The binder covers a patch of a histidine triad (HIT) family protein where a strand and its adjoining loops lie beside a helix. The patch mixes exposed backbone, hydrophobic side chains and charges. Structures and binding outcomes here are computational predictions, and none has been measured.

The target: MFARADCVFCAIEAGDAPAKIVARWLDAIAFTPLNPVTPGHTLVIPRVHVPDAVTDPAVTAATMHRAAGFAHEAFDHCNLITSVGEPATQTVFHLHIHVVPRTAGDGLLLPWTPQHAARYLTQD

The starting nanobody, numbered sequentially along its chain: QVQLVESGGGLVQAGGSLRLSCAASGFTSNYYDIYWYRQAPGKEREWVAAISTDGSRTEYADSVKGRFTISRDNAKNTVYLQMNSLKPEDTAVYYCYVSLLREYWGQGTQVTVSA

The predicted pose of the binder on its target:
Amino acid sequence: MFARADCVFCAIEAGDAPAKIVARWLDAIAFTPLNPVTPGHTLVIPRVHVPDAVTDPAVTAATMHRAAGFAHEAFDHCNLITSVGEPATQTVFHLHIHVVPRTAGDGLLLPWTPQHAARYLTQD
Amino acid sequence: QVQLVESGGGLVQAGGSLRLSCAASGFTSNYYDIYWYRQAPGKEREWVAAISTDGSRTEYADSVKGRFTISRDNAKNTVYLQMNSLKPEDTAVYYCYVSLLREYWGQGTQVTVSA
């Protein structure tokens, strides 16, 4: 089963929903998300429908290969991020890898980024 | 800057063979899939064949399966389309195409197959 009628990413892959496509491979596509967090923020998805990065690791490996190749060509610095499940903020259950370009001081937080600036004030 | 340059087109009689080349330059790596398209006079451009980054996966339009073979030499950044058993219906301008950051088209190479 390669596509689902209720999946917005399957619709984008099929050309049935609009998206700005920025790369095409035989097994994957890359497009701009609706609300990019940085200039150049890109989603890379397999053309086949799998819900997340842990359901079919062979598909995940191929998709990450494409994401890494895209990032190699496009950006000097970036994060490659995929989330599994709603607690990890996944809202579309078609595997996607965020390619998030980074620059110094851009303010984007990661799990290990200090996120409680008031703690520094109490610590002196 | 990225460029795609096709070569190897020409005039051939039906049943004959040609080998097209697509030389890619300006990418920092070989991490791209290459597609061949063709456009006959008065018709829309149509997909013909494609090859993955490492050459491990190839796909063909039904109209060319068994007659055309796509291959890739990443040391030379070149993709080849071997066209055998050519038919007058294969007459077209052949373009190579890459979609990575933006769309890249070559200038095209003319293939003419006479009866």
């Amino acid at each position: 089963m390669f596509a689902r009628a209720d999946c917005v990413f399957c619709a984008i892959e099929a050309g049935d929903a609009p998206a700005k496509i920025v790369a095409r491979w035989l097994d994957a596509i890359a497009f701009t998300p609706l609300n990019p967090v940085t200039p150049g923020h890109t989603l890379v998805i397999p053309r086949v429908h799998v819900p997340d990065a842990v359901t079919d690791p062979a598909v995940t490996a191929a998709t990450m290969h494409r994401a890494a190749g895209f990032a190699h060509e496009a950006f000097d610095h970036c994060n490659l991020i995929t989330s599994v499940g709603e607690p990890a903020t996944q809202t579309v259950f078609h595997l996607h890898i965020h390619v998030v370009p980074r620059t110094a001081g851009d303010g984007l937080l990661l799990p290990w980024t200090p996120q409680h600036a008031a703690r520094y004030l109490t610590q002196d | 800057q990225v460029q795609l340059v096709e070569s190897g087109g020409g005039l051939v009689q039906a049943g004959g063979s040609l080998r097209l080349s697509c030389a890619a330059s300006g990418f920092t790596s070989n991490y791209y899939d290459i597609y061949w398209y063709r456009q006959a006079p008065g018709k829309e451009r149509e997909w013909v064949a494609a090859i993955s980054t490492d050459g491990s996966r190839t796909e063909y339009a039904d109209s060319v399966k068994g007659r055309f073979t796509i291959s890739r030499d990443n040391a030379k950044n070149t993709v080849y389309l071997q066209m055998n058993s050519l038919k007058p219906e294969d007459t077209a301008v052949y373009y190579c195409y890459v979609s990575l950051l933006r769309e890249y088209w070559g200038q095209g190479t003319q293939v003419t197959v006479s009866a």

What does T28K do in CDR1, where the threonine hydrogen-bonds to target E73? It is predicted to stabilize the complex and becomes the running best. The lysine keeps a backbone hydrogen bond to E73 and packs against target H72 and E73, so its longer reach may be what helps.

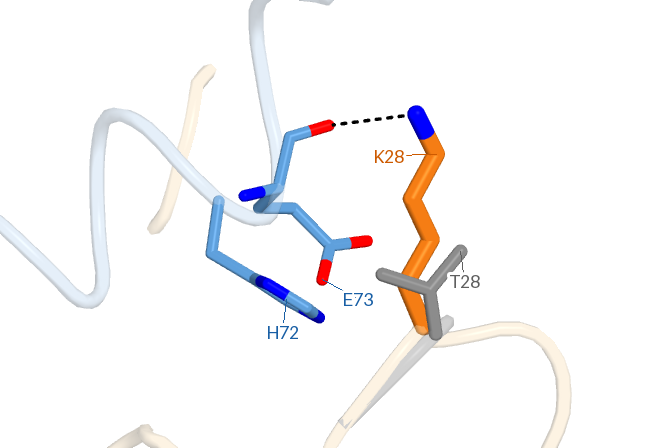
T28K beside target H72 and E73, with the old side chain gray, the new one orange and target residues blue. These views use one predicted model apiece and draw its polar contacts as dashes; a bond that most other predictions lack is treated as absent in the text.

Does L100F help in CDR3, where the leucine rests on target F70 and E73? Predicted binding is about the same, so the leucine stays. The ring also reaches target W25 and G69, and binder S29 and Y31 gain hydrogen bonds, but these extra contacts bring no clear benefit.

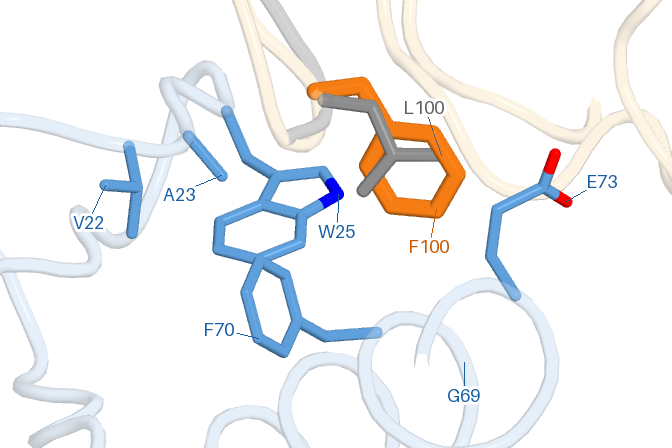
L100F among target V22, A23, W25, G69, F70 and E73.

How about Y31N/D33V/R57Y? Binder Y31 lies against target G69 and H72, D33 touches W25 and hydrogen-bonds to the L26 backbone, and R57 leans on L26. The result is a large predicted loss, with no reliable pose. Losing the ring or the aspartate's hydrogen bond could be responsible, but the mutations cannot be separated here.

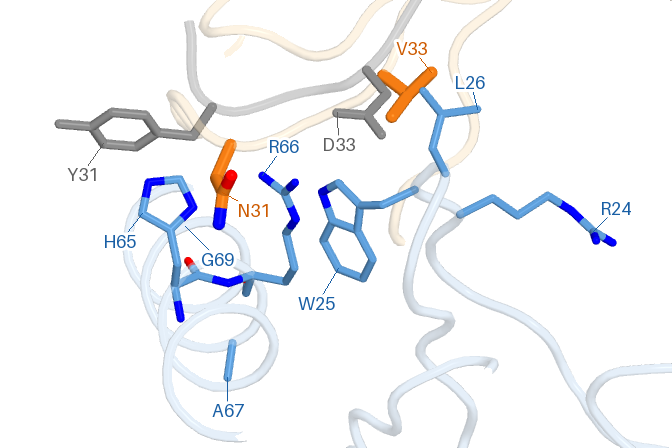
Y31N/D33V laid onto the earlier design's pose, near target R24, W25, L26, H65, R66 and G69.

What happens with Y31D/Y35H/A50K? Besides Y31 on the helix, this changes Y35, which hydrogen-bonds to the target's W25 backbone, and A50, which touches target L26. The candidate is a far poorer predicted binder and cannot be placed confidently. Burying new charges may be costly, though no single mutation can be blamed.

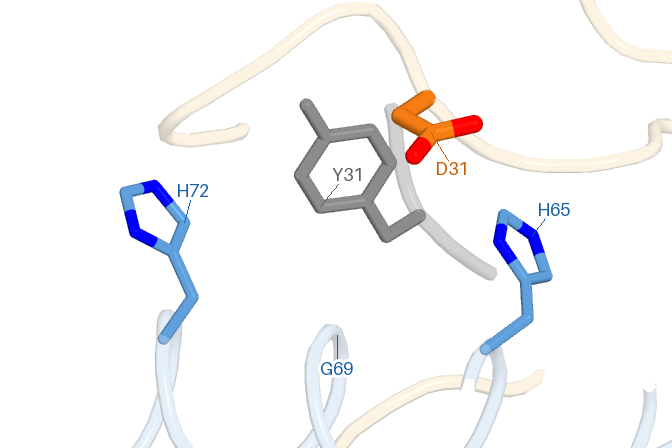
Y31D near target H65, G69 and H72.

And T53D/S99L/L100F? In CDR2, T53 only grazes target H65 and R66. S99 lies on target A23 and pairs backbones with R24, while L100 meets F70 and E73. The modelled interface improves, making this the running best. D53 hydrogen-bonds to H65 and forms a salt bridge with R66, L99 extends to target I21 and V22, and F100 repeats its earlier contacts. Since L100F alone made no difference, the charge pairing or the leucine's packing may matter more.

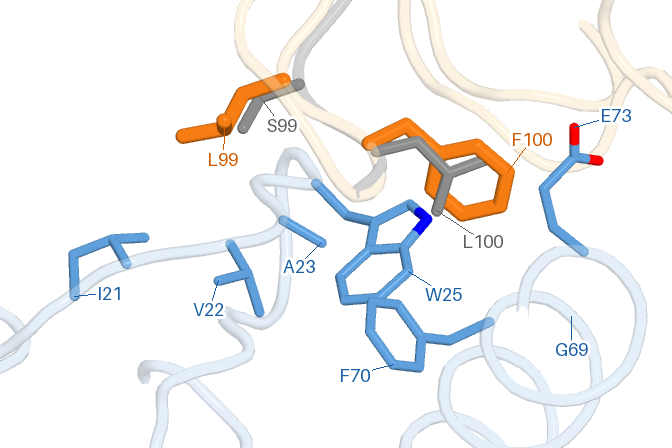
S99L/L100F with target I21, V22, A23, W25, G69, F70 and E73.

What does A50F make of the alanine's contact with target L26? It is predicted to destabilize the complex severely. The ring still touches L26, but binder Y35 loses its packing on target R24 and L26, and D53 its hydrogen bond to H65. There is probably too little room for a large side chain, which would also fit the earlier lysine.

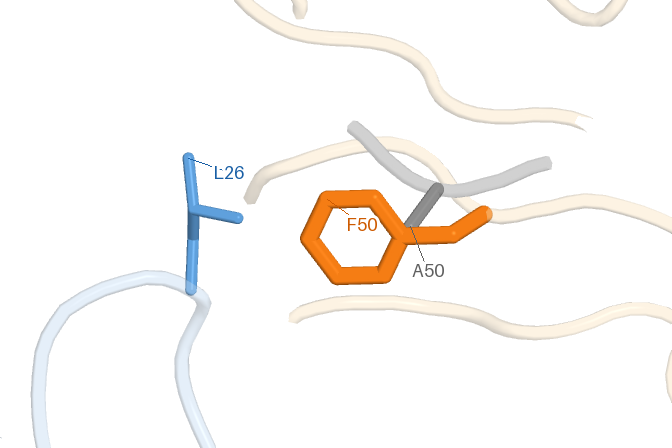
A50F against target L26.

Where does K28N/S52V/F100M lead? K28 holds target E73, S52 brushes L26, and F100 spans W25, G69, F70 and E73. This is a predicted loss. V52 now packs against L26, but N28 has no stable contact and M100 keeps only W25 and F70. A looser hold on the helix is a plausible cause.

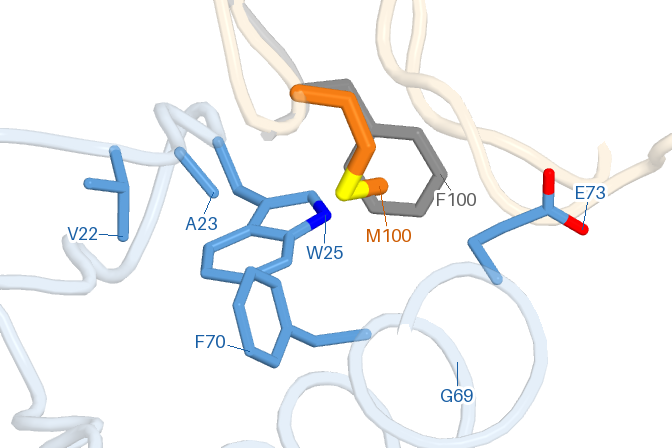
F100M among target V22, A23, W25, G69, F70 and E73.

What about D33I alone, replacing the aspartate that touches target W25 and bonds to the L26 backbone? It is predicted to impair binding greatly, leaving no dependable pose. Isoleucine, like the valine tried earlier, cannot accept a hydrogen bond, which suggests that this polar link anchors the nanobody.

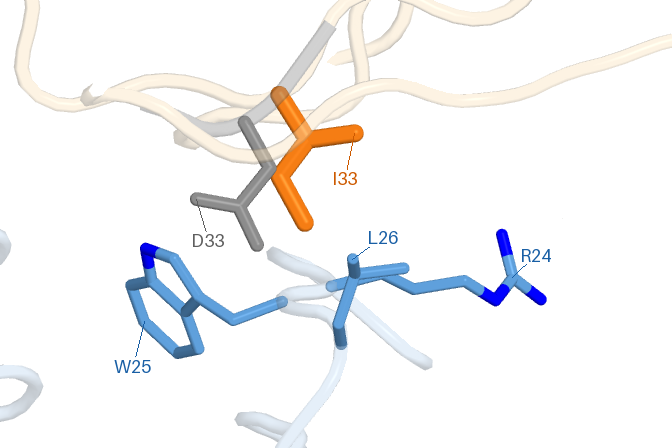
D33I beside target R24, W25 and L26.

How does S29G/I34V/D54T fare? S29 hydrogen-bonds to target E73 through side chain and backbone, while I34 and D54 make no lasting target contact. The candidate is a better predicted binder and becomes the running best. G29 keeps just the backbone bond, and V34 and T54 stay off the target. The contacts do not explain the gain, though a change in loop shape might.

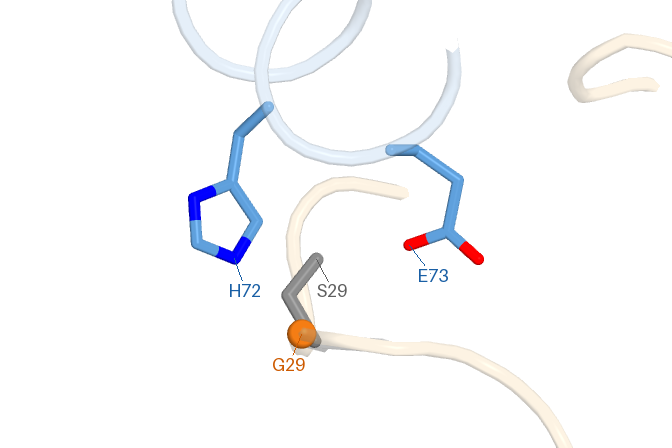
S29G near target H72 and E73.

What comes of D33L/R57Y/F100L? By now D33 also forms a salt bridge with target R66, while R57 rests on L26 and F100 sits between strand and helix. The modelled interface deteriorates sharply. L33 packs on target R24 and W25 without the polar links, Y57 stays on L26, and L100 retreats to F70 and E73. Binder K28 gains a salt bridge with target D76, to no avail. Given D33I, losing the aspartate is the likeliest cause.

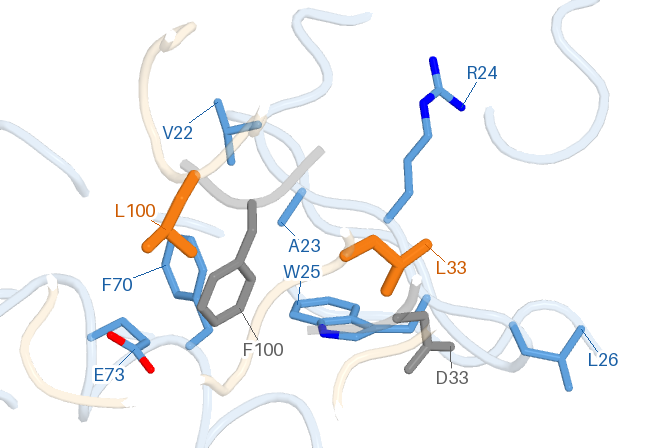
D33L/F100L with target V22, A23, R24, W25, L26, F70 and E73.

Does L99M matter, where the leucine runs along target I21 through R24? Predicted binding holds level, and the running best stands. Methionine lets go of I21 but retains the remaining packing and the backbone bond to R24, which seems to suffice.

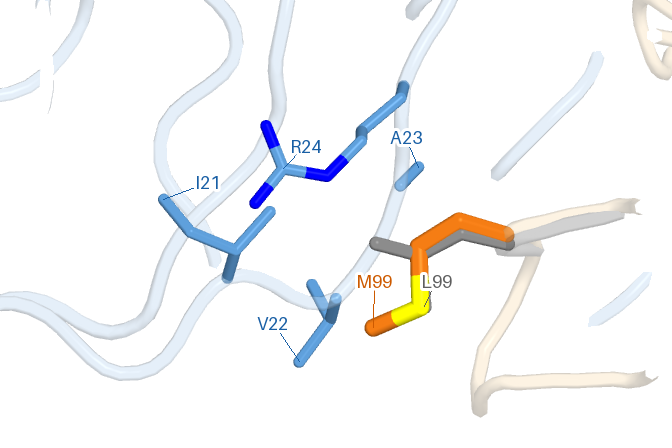
L99M along target I21, V22, A23 and R24.

What is the effect of Y31L/D53Y/L99Q? Y31 covers target G69 and H72 and bonds through its backbone to W25, D53 engages H65 and R66, and L99 lines the strand. The predicted loss is large. Yet Y53 hydrogen-bonds to H65 and R66, and Q99 adds bonds to target I21 and R24. L31 trades H72 for H65, and the salt bridges from binder positions 33 and 53 to R66 vanish. The new hydrogen bonds perhaps cannot replace the charge pairing or the ring at 31.

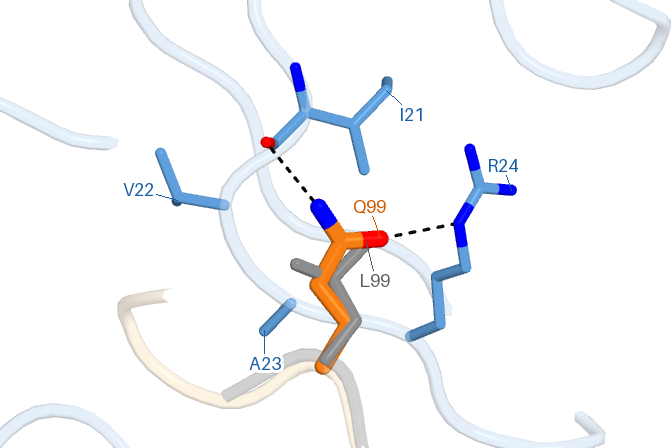
L99Q along target I21, V22, A23 and R24.

How about the conservative set D53E/E59D/L101V? D53 pairs with target H65 and R66, E59 touches L26, and L101 bonds to the V22 backbone while packing on F70, E73 and A74. There is no clear predicted change, and the set is not kept. E53 and V101 preserve those interactions, probably because their chemistry is similar, although D59 draws back from L26 and binder D33 loses its salt bridge.

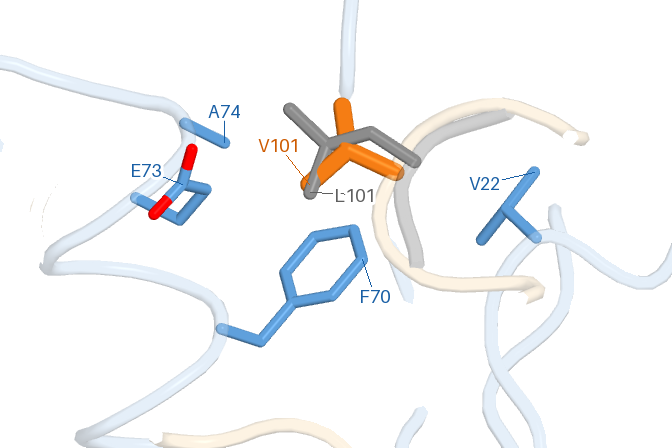
L101V with target V22, F70, E73 and A74.

What does T54S/R57S/L99N do? T54 is off the target, R57 leans on target L26, and L99 covers I21 through R24. The candidate is predicted to bind about as well, so the running best remains. S54 stays clear, S57 scarcely reaches L26, and N99 keeps only A23 and R24, backbone bond included. The surrendered packing appears dispensable.

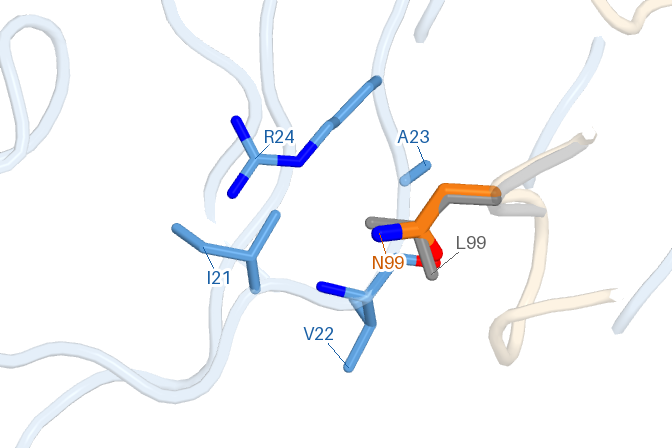
L99N along target I21, V22, A23 and R24.

Does I51P register, given that the isoleucine hardly meets target L26? It is predicted to destabilize the complex. Proline is equally remote, but binder F100 loses target G69. The effect is probably indirect, since proline restricts the backbone and removes an amide hydrogen that could support the fold.

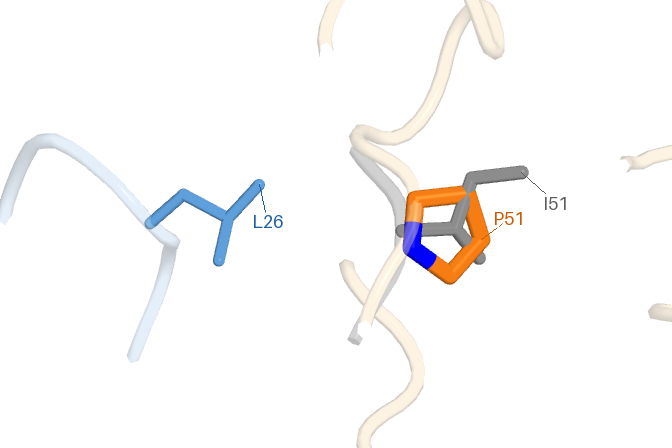
I51P near target L26.

And I51M, at that same marginal contact with target L26? Predicted binding is essentially unchanged, and isoleucine is retained. Methionine also just grazes L26, and its ordinary backbone presumably spares the structure that proline disturbs.

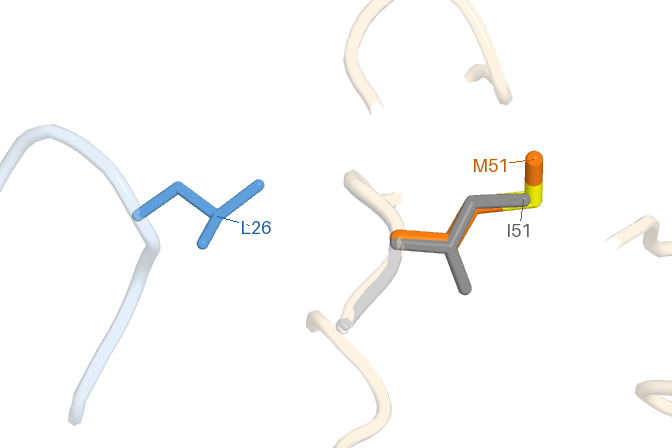
I51M near target L26.

What follows from F27L/K28G/L99G? F27 and K28 both press on target E73, and L99 lies along the strand. The mutations are predicted to impair binding. L27 and G28 nearly lose E73, as binder L101 does outright, and G99 keeps only its backbone bond to target R24. Thinner coverage of the helix may contribute, although the effects are entangled.

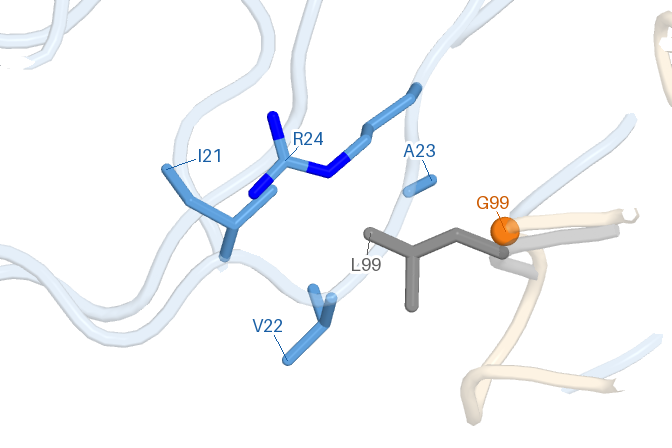
L99G along target I21, V22, A23 and R24.

What about R57S/L99P/R102G? R57 rests on target L26, L99 spans I21 through R24, and R102 skims V22. The modelled interface is about as good, and the running best stays. S57 and G102 make only glancing contact, while P99 keeps its packing and backbone bond with R24. That bond presumably uses the carbonyl, which proline still offers.

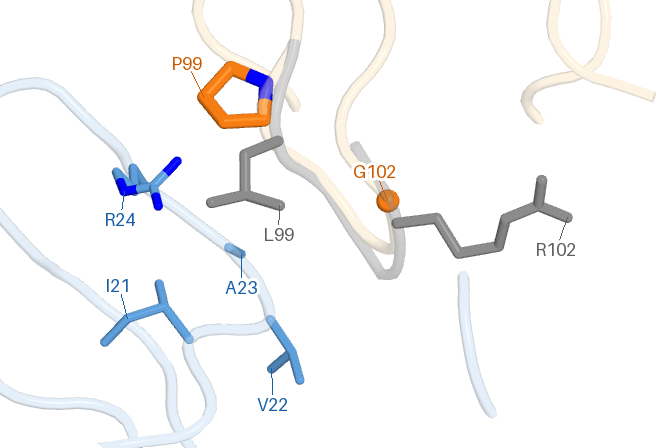
L99P/R102G near target I21, V22, A23 and R24.

The best design overall carries T28K/S29G/I34V/T53D/D54T/S99L/L100F. It is a far better predicted binder than the start, with a confidently modelled interface.

Its sequence: QVQLVESGGGLVQAGGSLRLSCAASGFKGNYYDVYWYRQAPGKEREWVAAISDTGSRTEYADSVKGRFTISRDNAKNTVYLQMNSLKPEDTAVYYCYVLFLREYWGQGTQVTVSA

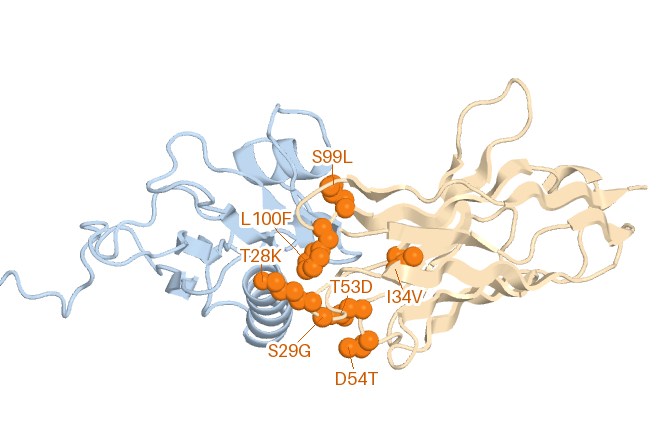
The final complex, with the target pale blue, the binder pale orange and side chains that differ from the start as orange spheres.

The predictions favor a binder that grips both strand and helix. The clearest requirement is aspartate at binder position 33, bonding to the target's L26 backbone near R66. An acidic residue at 53, aspartate or glutamate, suits target H65 and R66. Lysine at 28 is favored beside target E73, flanked by F27 and the backbone of G29. Y31 is worth keeping over target G69 and H72, although it was never changed alone.

In CDR3, the predictions favor backbone pairing from positions 99 and 101 to target R24 and V22, with hydrophobic side chains at 100 and 101 against target F70. The side chain at 99 can vary considerably, and R57 seems optional. Avoid hydrophobic replacements for D33, bulk at 50 against target L26, proline at 51, and combinations that strip the binder's contacts from target E73.